Designing a minibinder against dihydrofolate reductase

A loop tyrosine, offering both an aromatic face and hydrogen-bonding groups, is the most distinctive residue of this site on dihydrofolate reductase from Succinivibrionaceae. All structures and outcomes here are computed predictions, untested by experiment.

Target sequence: MAQLELIVCMDRNRVIGFKGHMPWYFKTDLQRFKAVTYCHPILMGRRTFESVGKALPGRRNIVVSSKKIDAPDIEVVHSLDEAVALVDDRETLIVIGGQRLYESVLPRAVELNLKKLHVTRILNQAFEGDTYFPHFSALPFKRVACEQHHDLENDFDYTFETWALI

Starting binder, 68 residues: DWAVRLYGLIFRAAVLISQADLDELIRIHNRVVKGEPMTEEDKAAFERNQEQAEYNDENPESIPEDAR

Here is the predicted structure of the unmutated complex.
């Protein structure tokens, strides 16, 4: 079975998006996203793919959708289980969002071998949002790394965290 | 919606264009999500970087060293 990992950036209230986009970007988070995902298969929901617009370069793009998507360079699956079955046992599949996909994956973390959560938290900002990362404190994850940073341009206090499946 | 268009381009272009150009797109995006309008200069930067990203995707040898 392939290993799963998940990456997310959220504010202090777990906001991850607003009207098809994030209410922020900062360069170090984008660099972390690239470092975690590049050269790995990535898994996203249909709405996340629609917001991104095209396949992300340098990565095998797998999209969960009940509907057909007429777009180049993606593979469409109809369920999380289909996505996992599509990926070689030696690969790591990175879940990149959105809210519905996170909600589907996280409760099944042990079953699906979801080994790591790569979490960016913006500590000192609260944004208007319509999508959220689910609460995961009751799930069997332990924070194994936490790096504190400050972004001068945006005045963000933020952390890069790694949570490991217990 | 320009916020959505900038969001998508930034994610796609992160591995295709220079860090300076990516920084410019990020700054534009962050102003637009705060309610500022796209200026004509912003629109020109978007179009130029979209074209450059598409070219570099088809011509990997043209990808700037700092895009990796």
């Amino acid at each position: 079975m392939a290993q799963l990992e998940l990456i997310v950036c959220m504010d202090r209230n777990r906001v991850i998006g607003f009207k098809g986009h994030m209410p922020w970007y900062f360069k170090t988070d984008l660099q972390r996203f690239k470092a975690v995902t590049y050269c790995h298969p990535i898994l996203m929901g249909r709405r996340t793919f629609e917001s991104v617009g095209k396949a992300l370069p340098g990565r095998r793009n797998i999209v969960v959708s009940s509907k057909k998507i007429d777009a180049p360079d993606i593979e469409v699956v109809h369920s999380l289980d289909e996505a996992v079955a599509l990926v070689d046992d030696r690969e790591t599949l990175i879940v990149i969002g959105g809210q519905r996909l996170y909600e589907s994956v996280l409760p099944r973390a042990v079953e699906l071998n979801l080994k790591k959560l790569h979490v960016t938290r913006i500590l000192n900002q609260a944004f208007e949002g319509d999508t959220y990362f689910p609460h995961f404190s009751a799930l069997p994850f332990k924070r194994v790394a936490c790096e504190q940073h400050h972004d001068l341009e945006n005045d963000f206090d933020y952390t890069f965290e790694t949570w490991a499946l217990i | 919606d320009w916020a959505v268009r900038l969001y998508g381009l930034i994610f796609r272009a992160a591995v295709l264009i220079s860090q300076a150009d990516l920084d410019e797109l990020i700054r534009i995006h962050n102003r637009v999500v705060k309610g500022e309008p796209m200026t004509e200069e912003d629109k020109a930067a978007f179009e130029r970087n979209q074209e450059q990203a598409e070219y570099n995707d088809e011509n990997p040898e043209s990808i700037p060293e700092d895009a990796r």

That tyrosine is Y25. Residues written this way belong to the target, while the binder's are given by position. Each mutant is made from the current lead, initially the starting binder, and compared with it.

The first mutant changes I to L at position 10 and R to K at position 12, in helix 1, plus R to K at position 27 in helix 2. The isoleucine touches Y25 and L30, arginine 12 hydrogen-bonds to the V52 backbone and meets K54, and arginine 27 grazes E153. The mutant is far inferior by the score. It has no reliable predicted placement, so contacts cannot explain the result.

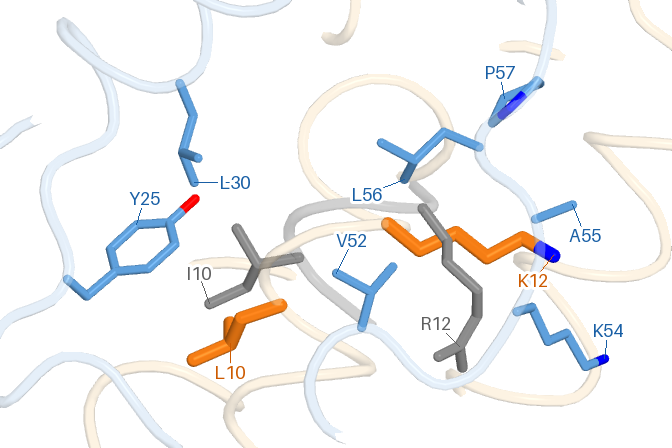
R to K at position 12 and I to L at position 10 near Y25, L30, V52 and K54, with old side chains gray, new ones orange and target residues blue. Throughout, dashed lines are the polar contacts of just the one model drawn; only those that persist from model to model count as bonds in the text.

Next come V to A at position 4, A to L at position 14 and V to I at position 33. The old residues touch G20 and H21, L30, and H21, respectively. By the score, this too is far inferior. Its position on the target is uncertain, and no single change can be blamed.

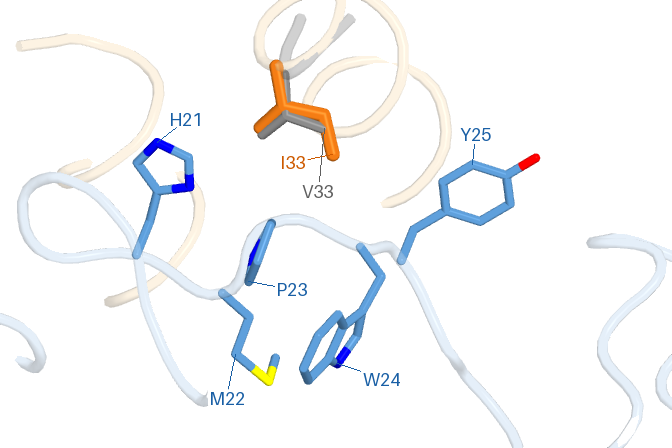
V to I at position 33, beside H21, P23 and W24.

H to Y at position 29 replaces a helix 2 histidine resting against Y25. The score rates it superior, and it becomes the current lead. The tyrosine hydrogen-bonds to H21 and the M22 backbone while touching W24 and Y25. Its longer reach probably brings a hydroxyl to polar partners the histidine misses.

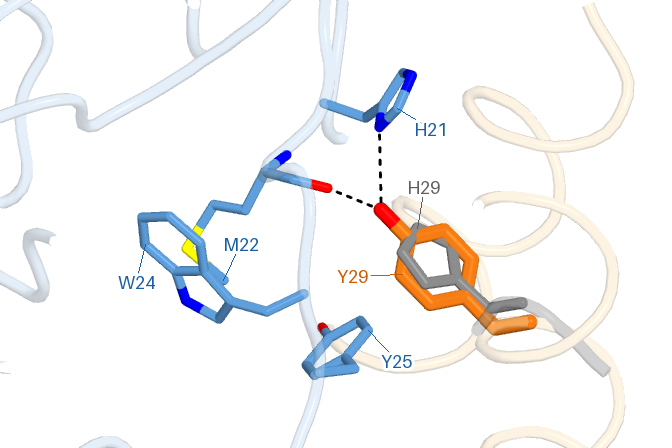
H to Y at position 29, with H21, M22, W24 and Y25.

In helix 1, F to M at position 11 is paired with A to L at position 14. The phenylalanine contacts M22, Y25, L30 and F33 and makes a backbone hydrogen bond with Y25; the alanine touches L30. The pair proves superior by the score, and both are kept. Methionine meets Y25, F33 and L56, and leucine spans L30 and K34. A flexible chain beside a larger neighbor may fit this nonpolar surface better, though the credit cannot be divided.

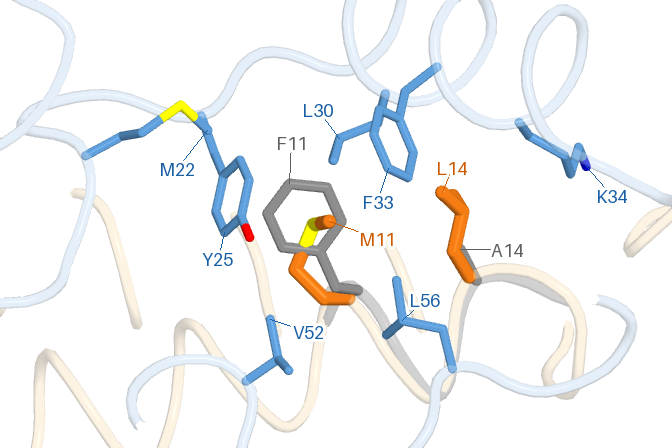
F to M at position 11 and A to L at position 14, near Y25, L30, F33, K34 and L56.

Another mutant combines I to V at position 26, which touches Y25, K27 and L30, with A to L at position 67, a loop residue making a backbone hydrogen bond with K34. It is inferior by the score. Valine reaches only Y25, leucine just brushes K34, and glutamine 19 loses its bond to K27. Either change could account for the decline.

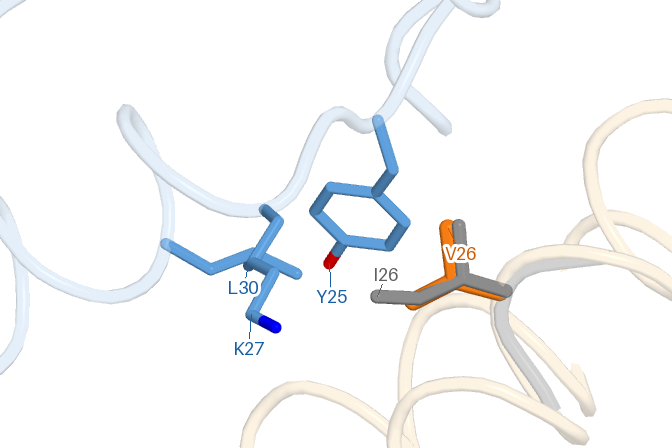
I to V at position 26, with Y25, K27 and L30.

F to Y at position 46 alters a helix 3 residue with no lasting target contact. The score is about level, and the current lead stands. The tyrosine also stays clear of the target.

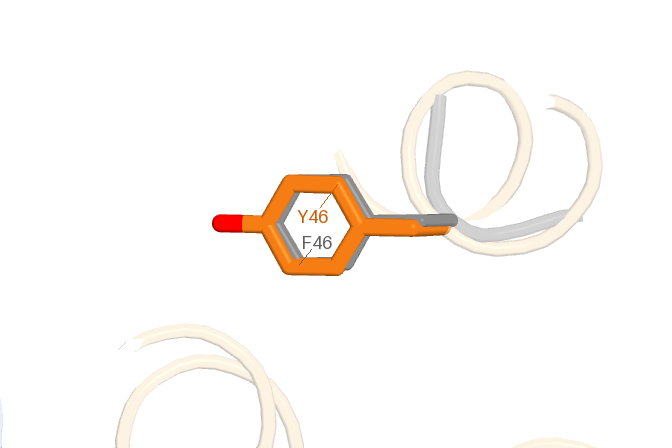
F to Y at position 46, with no target residue close enough to draw.

The next changes are N to Q at position 30, V to I at position 33 and D to N at position 57. The asparagine hydrogen-bonds to the Y25 backbone, the valine touches H21, and the aspartate, in helix 3, touches P57. This mutant takes over as the current lead, superior by the score. Glutamine both bonds to and lies against Y25, isoleucine adds W24, and the new asparagine keeps P57, although positions 7 and 10 let go of Y25. The longer helix 2 side chains may fit the loop better, but no change is isolated.

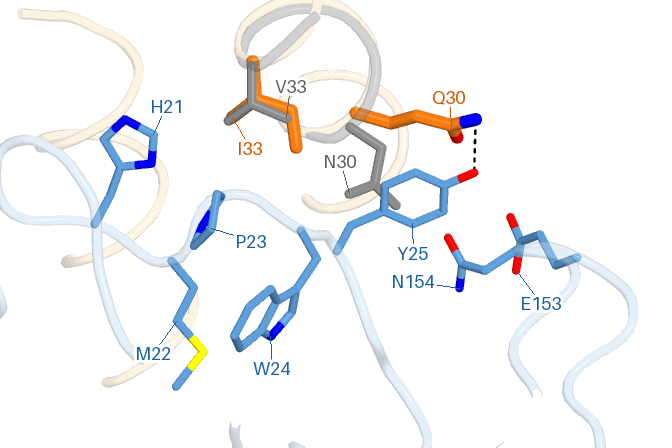
V to I at position 33 and N to Q at position 30, near H21, W24 and Y25.

Y to F at position 7 removes the hydroxyl from a helix 1 ring touching H21, M22 and S51. The score hardly moves, so the tyrosine stays. Phenylalanine keeps the same partners, suggesting that the ring does the work.

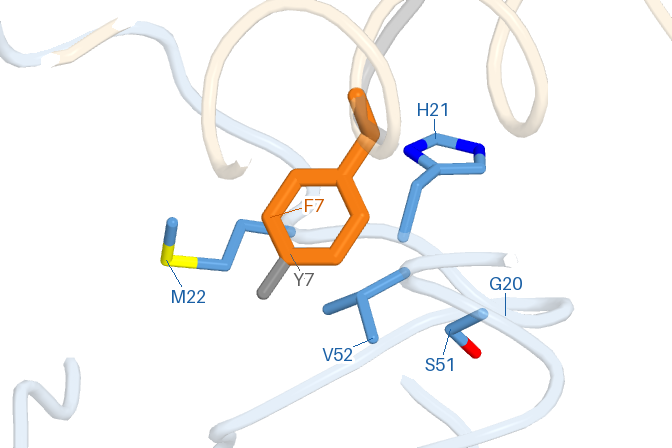
Y to F at position 7, with H21, M22 and S51.

F to Y at position 46, still away from the target, is now tried in the updated lead. The two are roughly tied by the score, and the change is dropped. The tyrosine again finds no partner, though leucine 14 picks up a contact with K34.

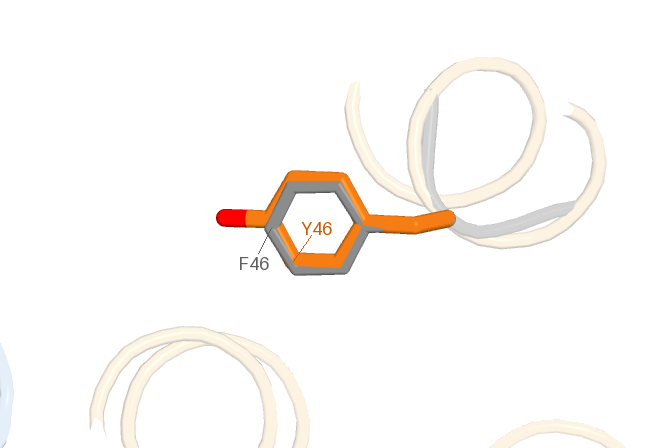
F to Y at position 46, with no target residue in range.

I to M at position 33 swaps out the branched side chain lying against H21 and W24. The result is inferior by the score. Methionine keeps both and adds P23, but glutamine 30 loses its hydrogen bond to Y25. The longer chain may disturb the neighboring fit.

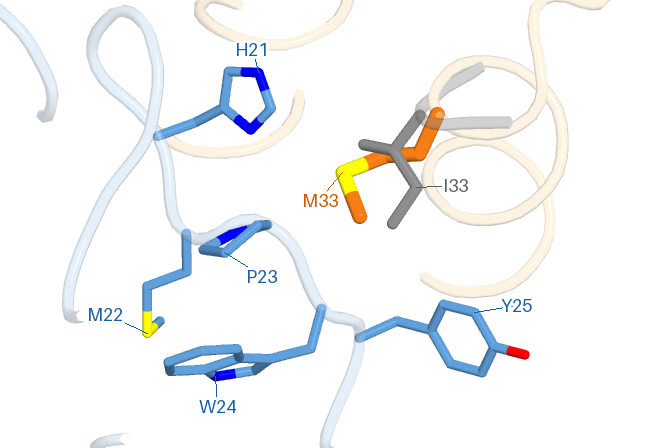
I to M at position 33, beside H21, P23 and W24.

That same change, I to M at position 33, is then combined with G to R at position 8, where the helix 1 glycine skims S51 and V52. By the score, the combination is far inferior. Arginine bonds to the E50 and S51 backbones and touches V52 and G53, while methionine meets H21 and P23. However, position 4 loses G20, and positions 12 and 19 lose their bonds to V52 and K27. Since methionine alone costs less, the bulky arginine probably adds harm by shifting the binder.

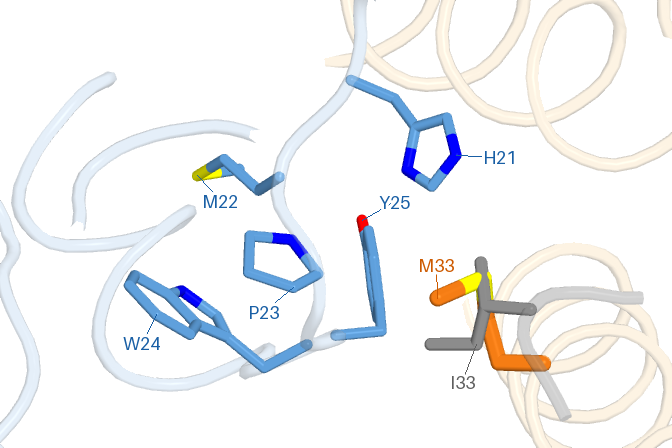
I to M at position 33, near H21 and P23.

Y to H at position 29 reverts the tyrosine that bonds to H21 and the M22 backbone and touches Y25. The score finds the reversion inferior. Histidine only grazes H21 and M22, supporting the idea that reach matters here.

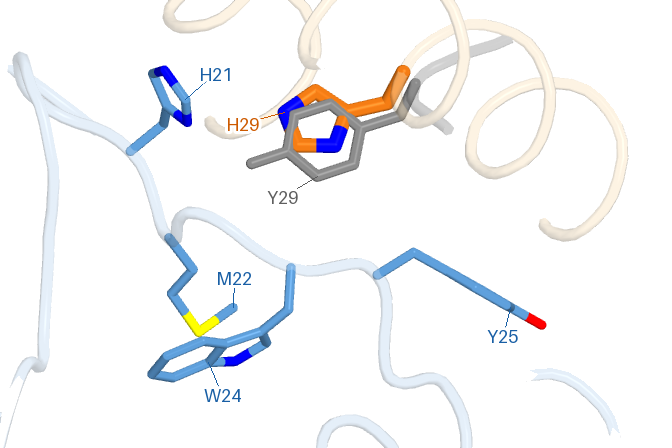
Y to H at position 29, with H21, M22 and Y25.

I to F at position 33 puts a ring where isoleucine meets H21 and W24. This mutant comes out far inferior by the score. Phenylalanine touches H21 and P23 but not W24, and the bond from position 30 to Y25 disappears. The rigid ring is probably too large for this spot.

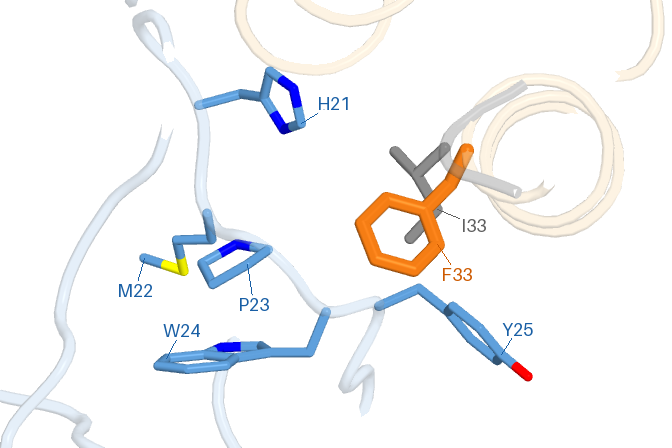
I to F at position 33, beside H21, P23 and W24.

V to I at position 4, which touches G20, accompanies Q to I at position 30, which bonds to and rests on Y25. The score marks them as far inferior. Isoleucine 4 spreads across K19, G20 and S51, while isoleucine 30 touches Y25 but has no polar group to bond with it. That loss is a plausible cause, though crowding at position 4 may contribute.

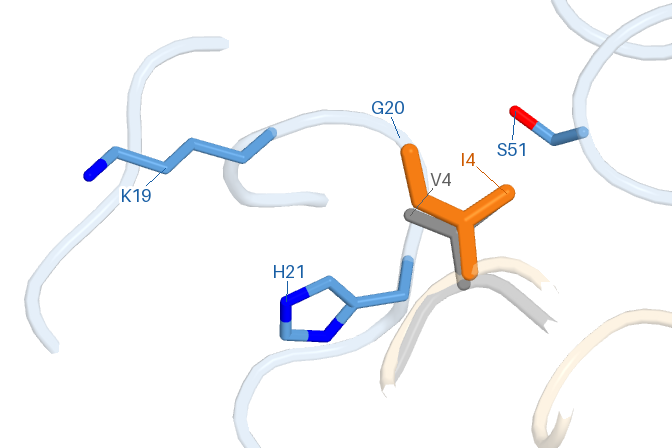
V to I at position 4, with K19, G20 and S51.

Q to M at position 30 replaces the same Y25-bonding glutamine with a nonpolar chain of similar length. It is inferior by the score. Methionine touches Y25 without a hydrogen bond, and tyrosine 29 loses its Y25 contact. The amide therefore seems to matter beyond filling space.

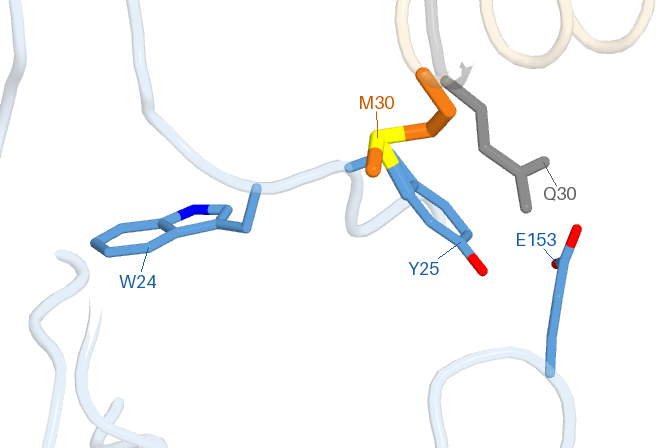
Q to M at position 30, near W24, Y25 and E153.

A further mutant joins Y to F at position 7, F to Y at position 46 and E to A at position 51. Only position 7 steadily touches the target, at H21, M22 and S51. The score is essentially unchanged, and none is adopted. Phenylalanine preserves those contacts, and the two helix 3 positions remain outside the interface.

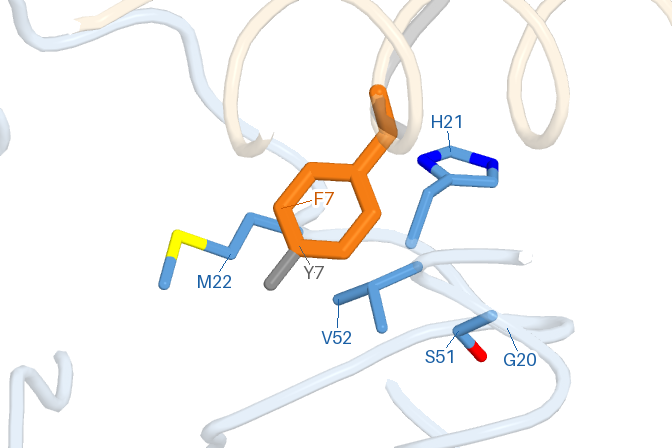
Y to F at position 7, beside H21, M22 and S51.

Q to N at position 19 and I to V at position 26 shorten two helix 2 residues. The glutamine hydrogen-bonds to K27 and Q31, and the isoleucine touches Y25 and K27. The shortened version is inferior by the score. Asparagine holds no partner, valine keeps only Y25, and position 30 loses its bond to Y25. Both probably fall short of K27, though their effects are not separated.

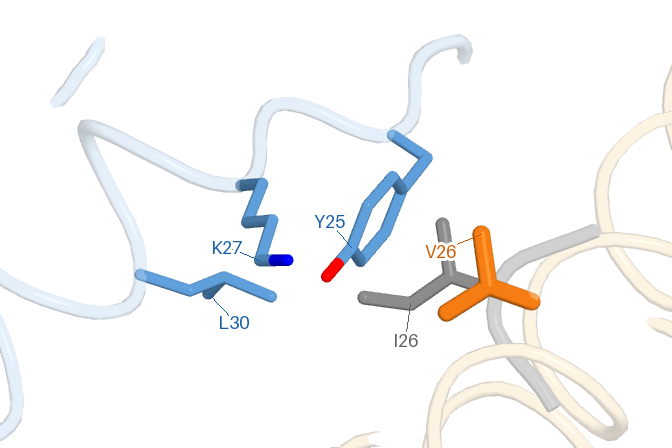
I to V at position 26, with Y25 and K27.

The best design overall carries M at position 11, L at 14, Y at 29, Q at 30, I at 33 and N at 57. It is far superior to the start by the score, with a confidently predicted interface.

Final sequence: DWAVRLYGLIMRALVLISQADLDELIRIYQRVIKGEPMTEEDKAAFERNQEQAEYNNENPESIPEDAR

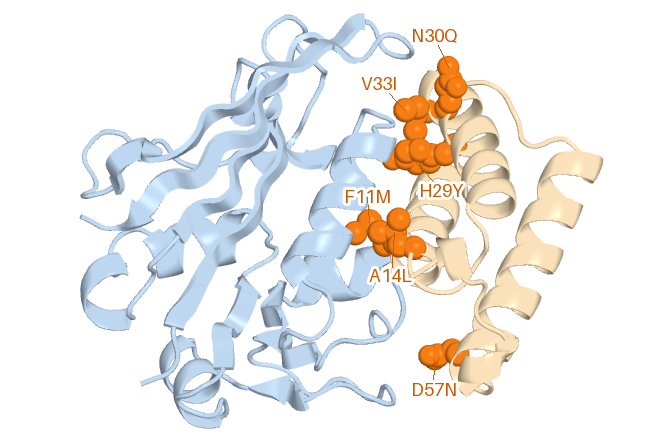
The final complex, with the target pale blue, the binder pale orange and side chains that differ from the start as orange spheres.

The predictions favor a binder whose helix 2 closely fits the target loop from H21 to Y25. That means tyrosine at position 29 to reach H21 and the M22 backbone, glutamine at 30 to bond with Y25, and a modest branched side chain at 33 against H21 and W24. In helix 1 they favor an aromatic ring at 7 and the pairing of methionine at 11 with leucine at 14, covering F33, V52 and L30. Around these, the best model retains arginine 12 at the V52 backbone, glutamine 19 and isoleucine 26 at K27, and salt bridges from position 23 to K27 and position 54 to K54.

The predictions disfavor histidine at 29, nonpolar replacements at 30, and methionine or phenylalanine at 33. With less certainty, they also disfavor arginine at 8 and shorter side chains at 19 and 26. Extra contacts at one position can come at the cost of hydrogen bonds nearby, so each change is best judged across the whole interface.